# Designing a minibinder for a Nocardia DUF4254 protein

The target is a DUF4254 domain-containing protein from Nocardia, possibly a single domain of it.

Target sequence: MATAYAGDNDTIGALPSVSVLLRAFRSSDAPPGDHPVLEAARQLVRCHELRLHAYRDAHAPQVTSARVASCSQTVDGIDRERAVLAERIDIWVADNIAHRAGASLHTETLGAVIDRMAGKWVAAQHAIGLGAATPPLEDVAGSALTGEAHLHWVRLAELADGYQDLIIDIAEHRRRLPVF

Starting binder, 69 residues in three helices: MSEKEKKKILKDFDERAKKLTKELRKAKTKDEKGEIKLQIFLGLVGLRRHGLIDAEKKRLKKSLPVLKM

A model of the two together, with the target as the first chain:
């Protein structure tokens, strides 16, 4: 398959390219020995999917107060798991991405960046599916010309562009990531 | 960026999109189709990085099948 992104590689420096990251978001199956950032990224997508389901359940017609409380506890547990996954990414960064004291400090950790991308990925998939958990990408193109779905396409493209610029800048020592 | 560089980037995108659209028509599984659509999406991200997404939309009014991916 020809690359759709000029000059794109599987990694840039030690970090996965945006195309590889988005493929990980799309696929639930990980190959053996996959990149640890990608393993966490897949789990973050699952967390955001489960979080969206809990949100919808809490806002269903005729929902009881007991059900809302249960959904709230589920969301809290998911948010703690997202924090663990983001921290796993950040630990990997601390261990594998050399600190460059002269580079500009980026405002977010890599774990936070990828968590936000996973959330926007799930939101974009949901907008085209109108209630489907994991709609096929072929529906995204058909829906991209209509209101809400178009907005999610644009926001996801902005995040993808930002991630790619960030990892290029890190690899070329122009930016550095905050670490814990 | 020169006008020559812009035209080359747009031409390269159009050629890749046409090839991927042919592959999409031949694809038999949702996974194959999903991968091809992801490749087209990444091409659009690339056009956005170069500031060329509006120019491509203008060109695509002449070649609407790419937008109906």
């Amino acid at each position: 398959m020809a690359t759709a992104y000029a000059g794109d590689n599987d990694t840039i420096g030690a970090l996965p390219s945006v195309s590889v990251l988005l493929r990980a978001f799309r696929s639930s199956d990980a190959p053996p020995g996959d990149h640890p950032v990608l393993e966490a990224a897949r789990q973050l997508v699952r967390c955001h999917e489960l979080r969206l389901h809990a949100y919808r359940d809490a806002h269903a017609p005729q929902v009881t107060s007991a059900r809302v409380a249960s959904c709230s506890q589920t969301v809290d547990g998911i948010d703690r798991e997202r924090a663990v996954l983001a921290e796993r990414i950040d630990i990997w960064v601390a261990d594998n991405i050399a600190h460059r004291a002269g580079a500009s400090l980026h405002t977010e950790t890599l774990g936070a960046v990828i968590d936000r991308m996973a959330g926007k990925w799930v939101a974009a998939q949901h907008a085209i599916g109108l209630g489907a958990a994991t709609p096929p990408l072929e529906d995204v193109a058909g829906s991209a010309l209509t209101g809400e779905a178009h907005l999610h396409w644009v926001r996801l493209a902005e995040l993808a562009d930002g991630y790619q610029d960030l990892i290029i800048d890190i690899a070329e020592h122009r930016r550095r990531l905050p670490v814990f | 960026m020169s006008e020559k560089e812009k035209k080359k980037i747009l031409k390269d995108f159009d050629e890749r999109a046409k090839k991927l659209t042919k592959e999409l028509r031949k694809a038999k599984t949702k996974d194959e189709k999903g991968e091809i659509k992801l490749q087209i999406f990444l091409g659009l991200v690339g056009l956005r990085r170069h500031g060329l997404i509006d120019a491509e939309k203008k060109r695509l009014k002449k070649s609407l099948p790419v937008l109906k991916m």

The site of interest is helical and spans two stretches of the target, Val18 to Arg26 and Leu145 to Ile168, which mix nonpolar and charged side chains. All structures and binding effects here are inferred by computation, not observed.

Each candidate changes the parent sequence, meaning the best binder so far. The first parent is the starting binder, which cannot be placed reliably on the target.

## 1. Phe41Ile/Leu42Val

Q: Suppose Phe41Ile/Leu42Val were introduced into the binder. What would happen to its binding?

A: It would probably weaken. These neighbors in helix 2 both become smaller and beta-branched, a shape that helices tend to accommodate less well. Neither parent nor candidate docks convincingly, so no lost contact can be blamed.

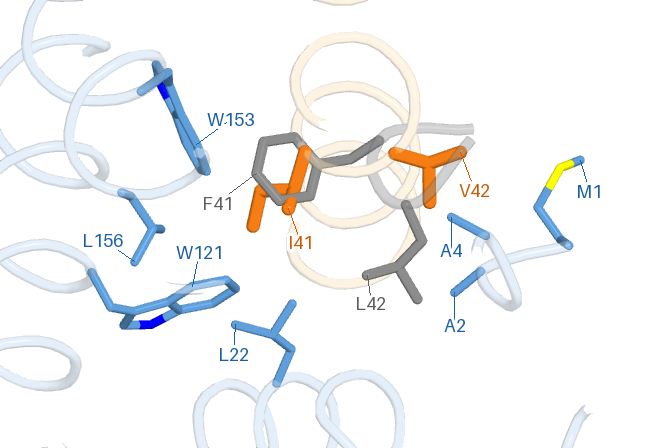
Phe41Ile/Leu42Val with target Leu22, Trp153 and Leu156; in close-ups, old side chains are gray, new ones orange and target residues blue. In every panel, a dashed line is a polar contact in that particular model; only those that persist from model to model count as bonds in the text.

## 2. Ile36Ser/Lys57Arg

Q: Is predicted binding to the target worse or better with Ile36Ser/Lys57Arg?

A: Worse. Helix 2 trades a hydrophobic side chain for a small polar one, while helix 3 keeps its positive charge at 57. Serine might support the fold less well, but the binder's placement is too uncertain to reveal a cause.

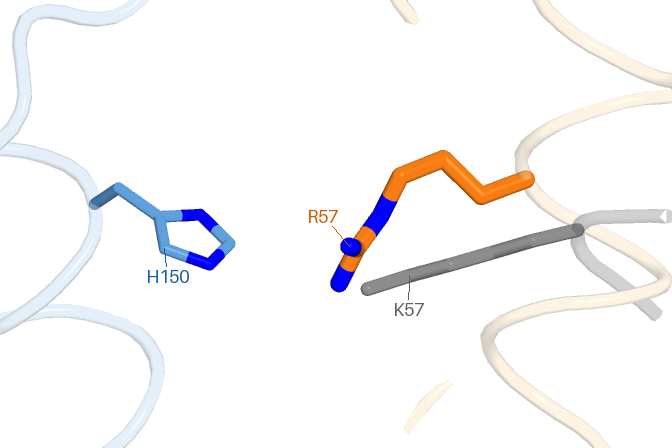
Lys57Arg with target His150.

## 3. Asp31Asn/Phe41Met

Q: Where does the Asp31Asn/Phe41Met variant land relative to the parent sequence?

A: Below it, by prediction. Helix 2 gives up a negative charge and swaps a rigid ring for a flexible chain. With no dependable binding geometry, either could be responsible.

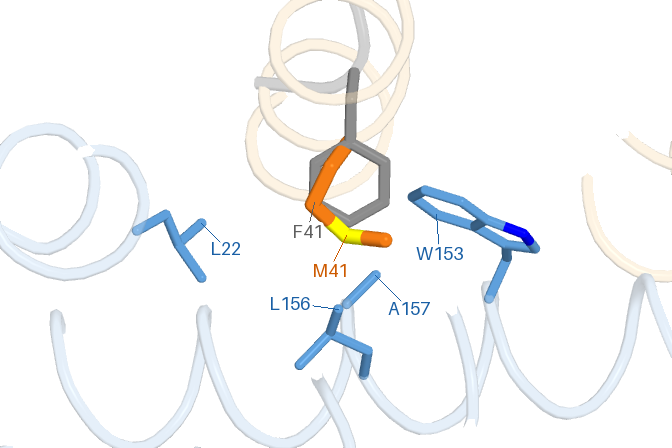
Phe41Met with target Leu22, Trp153, Leu156 and Ala157.

## 4. Leu38Phe/Gln39Leu

Q: How does Leu38Phe/Gln39Leu change affinity for the target?

A: It probably lowers it. Helix 2 gains an aromatic ring and loses a polar amide, yet the binder remains unsettled. Extra hydrophobic surface generally helps only where it meets a matching shape.

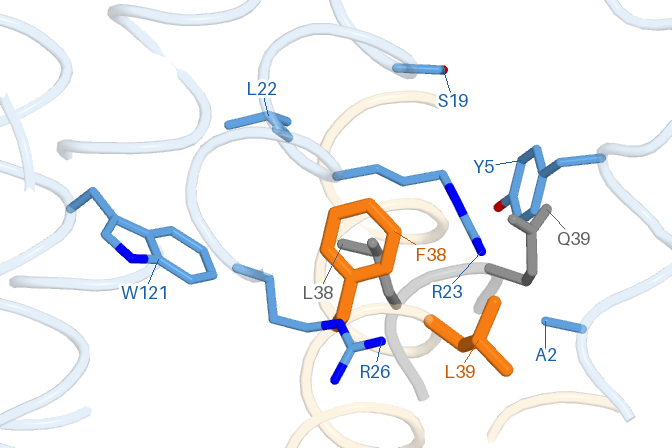
Leu38Phe/Gln39Leu with target Ser19, Leu22, Arg23 and Arg26.

## 5. Asp31Gln/Leu38Ile

Q: Suppose the binder carried Asp31Gln/Leu38Ile. What would happen to its binding?

A: It would likely weaken. In helix 2, position 31 becomes longer and neutral, and the branch at 38 moves nearer the backbone. Both candidates that neutralize Asp31 fare worse, though each has a second change and neither offers trustworthy contacts.

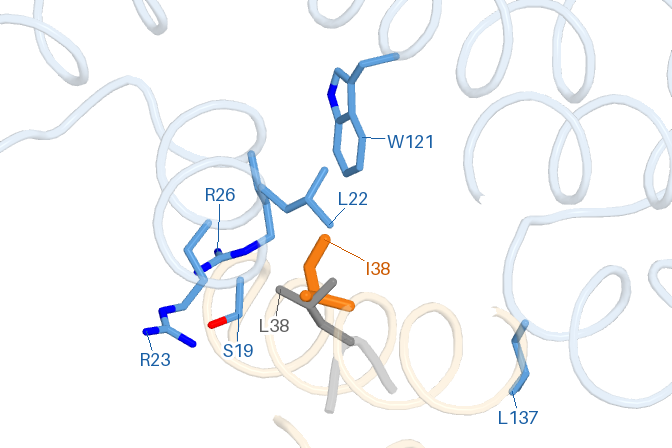
Leu38Ile with target Leu22, Arg23 and Arg26.

## 6. Gly34Pro/Glu35Asp

Q: Is binding expected to be worse or better with Gly34Pro/Glu35Asp?

A: Worse. Proline lacks the backbone NH used in helical hydrogen bonds, and aspartate holds its charge on a shorter arm than glutamate. Either might disturb this early part of helix 2, but the docking is too uncertain to say.

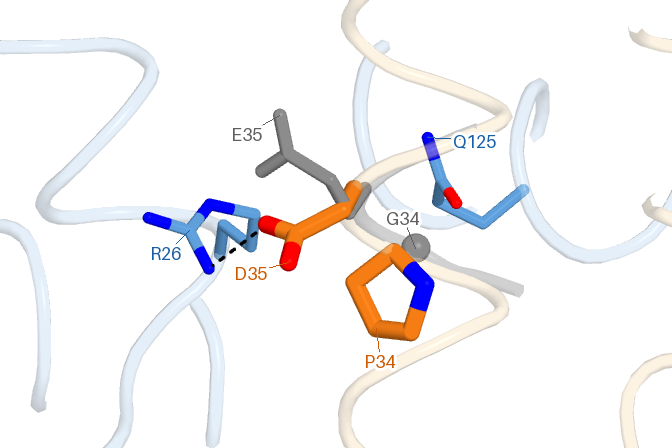
Gly34Pro/Glu35Asp with target Arg26 and Gln125, the old binder laid onto the new pose.

## 7. Leu20Ile/Arg48Ile

Q: Where does Leu20Ile/Arg48Ile land relative to the parent sequence?

A: It is predicted to fall below it. The helix 1 change only reshapes a hydrophobic side chain, whereas the helix 2 change removes a long, positively charged one. No reliable interface is available to separate their effects.

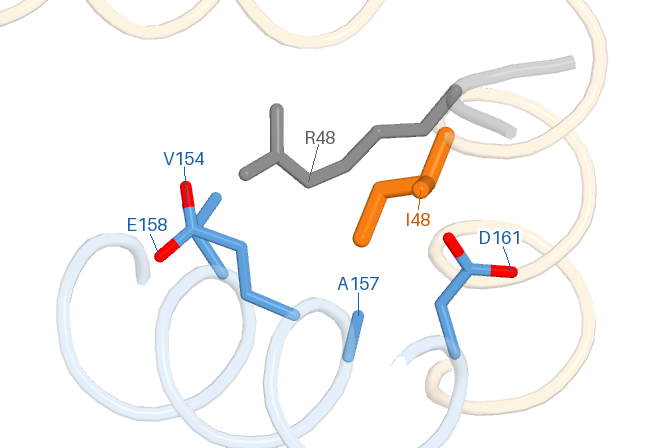
Arg48Ile with target Val154, Ala157, Glu158 and Asp161.

## 8. Leu38Ile/Arg48Lys

Q: What does Leu38Ile/Arg48Lys do to affinity?

A: It probably reduces it. Both helix 2 changes are conservative, although lysine offers fewer hydrogen-bond donors than arginine. Leu38Ile also appears in candidate 5, making it a suspect, but it is never tested alone and the binder's position stays unresolved.

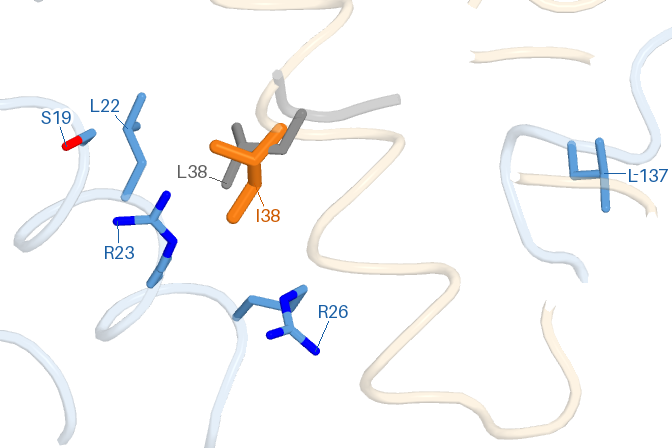
Leu38Ile with target Ser19, Leu22, Arg23 and Arg26.

## 9. Lys33Glu/Gln39Arg

Q: Suppose Lys33Glu/Gln39Arg were introduced. How would binding respond?

A: It would probably weaken. One charge in helix 2 is reversed, and a positive one appears farther along. Charges are useful when they meet opposite partners, and no such pairing can be established here.

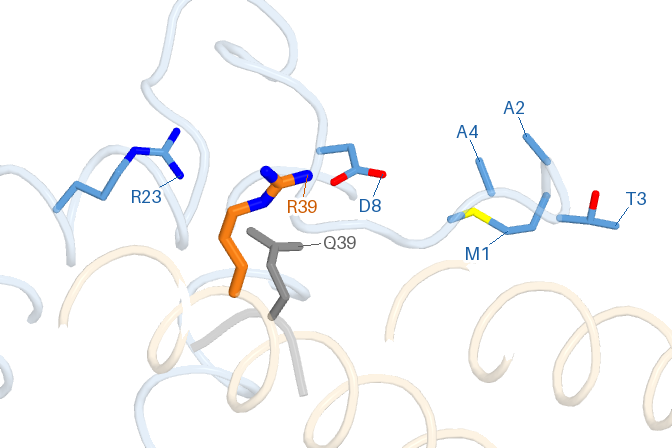
Gln39Arg with target Met1, Asp8 and Arg23.

## 10. Leu42Tyr/Val45Ile

Q: Is modelled binding worse or better with Leu42Tyr/Val45Ile?

A: Worse. Two side chains about a turn apart on helix 2 both grow. Crowding is conceivable, but without a credible arrangement of the two proteins it remains a guess.

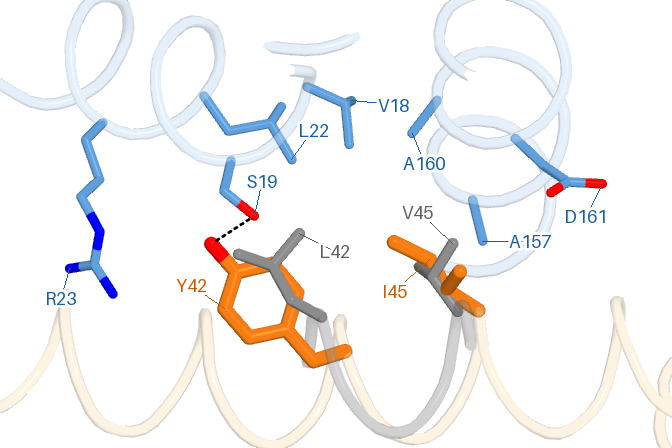
Leu42Tyr/Val45Ile with target Ser19, Leu22, Ala157 and Ala160.

## 11. Phe41Val/Val45Phe

Q: Where does the Phe41Val/Val45Phe variant stand against the parent sequence?

A: About on par in the prediction, so the parent stays. The ring moves one turn along helix 2, leaving the composition unchanged. A tie between two poorly placed binders says little about which arrangement suits the target.

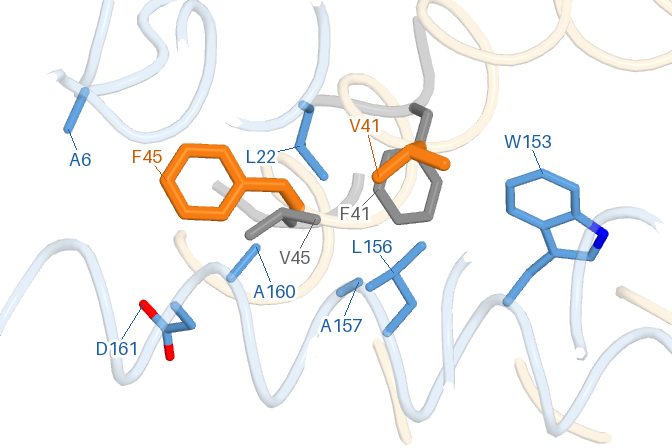
Phe41Val/Val45Phe with target Leu22, Trp153, Ala157 and Ala160.

## 12. Gly34Lys/Gln39Lys

Q: How does Gly34Lys/Gln39Lys change affinity for the target?

A: It probably lowers it. Helix 2 gains two positive charges, and there are still no dependable contacts to explain the result. Leucine, arginine and lysine at 39 have all accompanied a decline, always alongside another change.

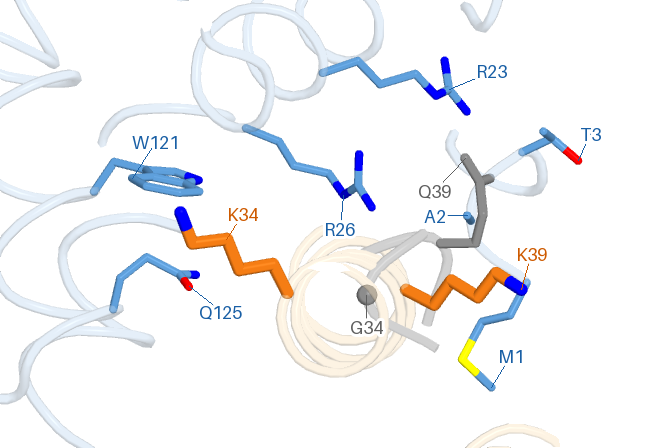
Gly34Lys/Gln39Lys with target Arg23, Arg26 and Trp121.

## 13. Leu24Ala/Leu67Phe

Q: Suppose Leu24Ala/Leu67Phe were introduced into the binder. What would happen to its binding?

A: It would likely improve greatly, and this becomes the parent sequence. The binder now takes a well-defined position on the target. Phe67, in helix 3, rests against target Trp153, whose broad aromatic surface plausibly suits another ring.

Ala24, in helix 1, makes no lasting contact with the target, but a smaller side chain there could alter how the binder's helices fit together. The ring offers the more visible explanation, yet the gain belongs to the pair.

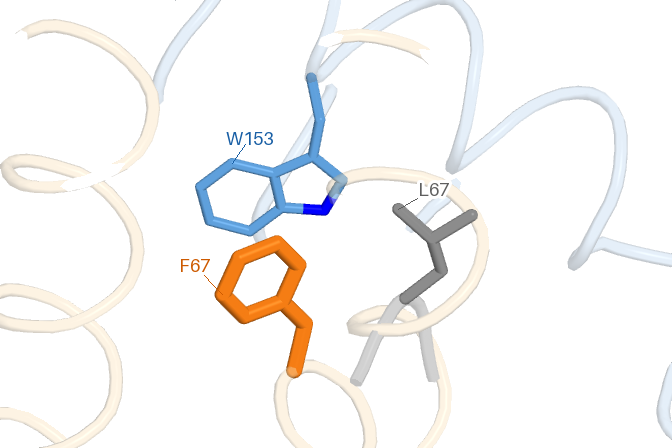
Leu67Phe with target Trp153, the old binder laid onto the new pose.

## 14. Glu35Asp/Val45Tyr

Q: Is predicted binding worse or better with Glu35Asp/Val45Tyr?

A: Much worse. In the parent's helix 2, Glu35 forms a salt bridge with target Arg23, and Val45 sits against target Ala157 and Ala160. With both changes, the binder loses its defined placement.

Aspartate may be too short to reach the arginine, and tyrosine too large for the spot valine fills. A ring at 45 brings no net loss in candidate 11, but there Phe41 shrinks too and the parent has no clear interface to lose. Neither change can be singled out.

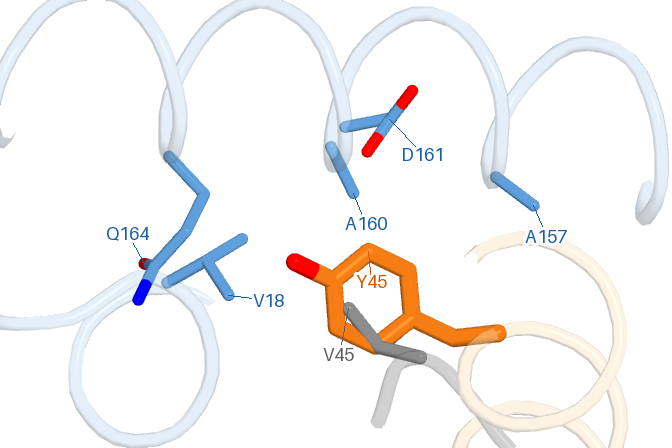
Val45Tyr with target Ala157, Ala160, Asp161 and Gln164.

## 15. His50Lys/Glu56Met

Q: Where does the His50Lys/Glu56Met variant land relative to the parent sequence?

A: Above it, by prediction, and both changes are kept. In helix 3, Glu56 only grazes target Ala157, whereas Met56 settles against it. A nonpolar chain plausibly suits that methyl group better than a carboxylate does. Position 50, in helix 2, has no persistent target contact as either histidine or lysine.

Other binder residues adjust. Arg48 gains a salt bridge to target Asp161, Arg49 comes to lie against that same aspartate, and Lys57 gains a backbone hydrogen bond with target His150, while Leu60 loses its contact with that histidine. The binder also becomes more positive, which may suit the acidic patch around target Asp161, so Met56 cannot take sole credit.

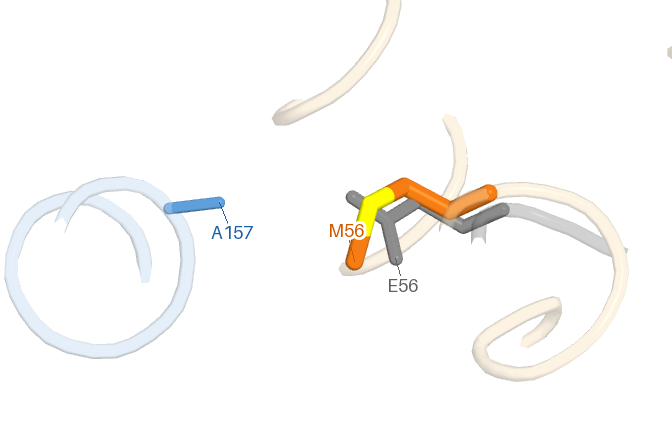
Glu56Met with target Ala157.

## What this target wants from a binder

The best design overall is candidate 15, which carries Leu24Ala/His50Lys/Glu56Met/Leu67Phe. It has a confidently modelled interface and is predicted to bind far better than the starting binder.

Final sequence: MSEKEKKKILKDFDERAKKLTKEARKAKTKDEKGEIKLQIFLGLVGLRRKGLIDAMKKRLKKSLPVFKM

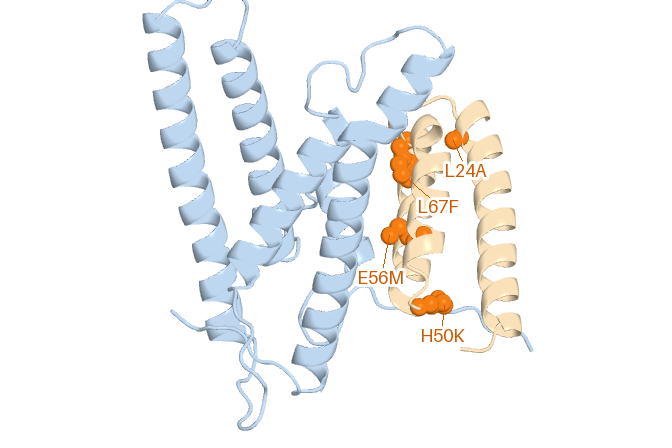
The whole final complex, with the target pale blue, the binder pale orange and side chains that differ from the start as orange spheres.

The predictions favor a hydrophobic center supplied by helices 2 and 3. Binder Phe41, Leu60, Leu64 and Phe67 gather around target Trp153, with Phe41 also reaching target Leu22, Leu156 and Ala157. Compact Val45 and flexible Met56 add nonpolar cover to target Ala157. Binder Leu38 lies against target Leu22, Arg23 and Arg26, and binder Leu42 meets target Ser19.

On either side, the favored design matches charges. Acidic binder Asp31 and Glu35 pair with target Arg26, and Glu35 also with Arg23. Basic binder Arg48 and Arg49 pair with target Asp161, and Arg49 also with Asp165. The long side chains of binder Lys57 and Lys61 lie against target Val154 and His150, respectively.

The clearest thing to avoid is shortening the acid at 35 while enlarging 45. More tentatively, the predictions discourage neutralizing Asp31 or replacing Leu38, Gln39, Leu42 or Arg48, since that evidence comes from paired changes in poorly placed binders. They favor keeping the helix 2 face intact, with an aromatic ring at 67 and a nonpolar chain at 56, together with their accompanying changes, Ala24 and Lys50.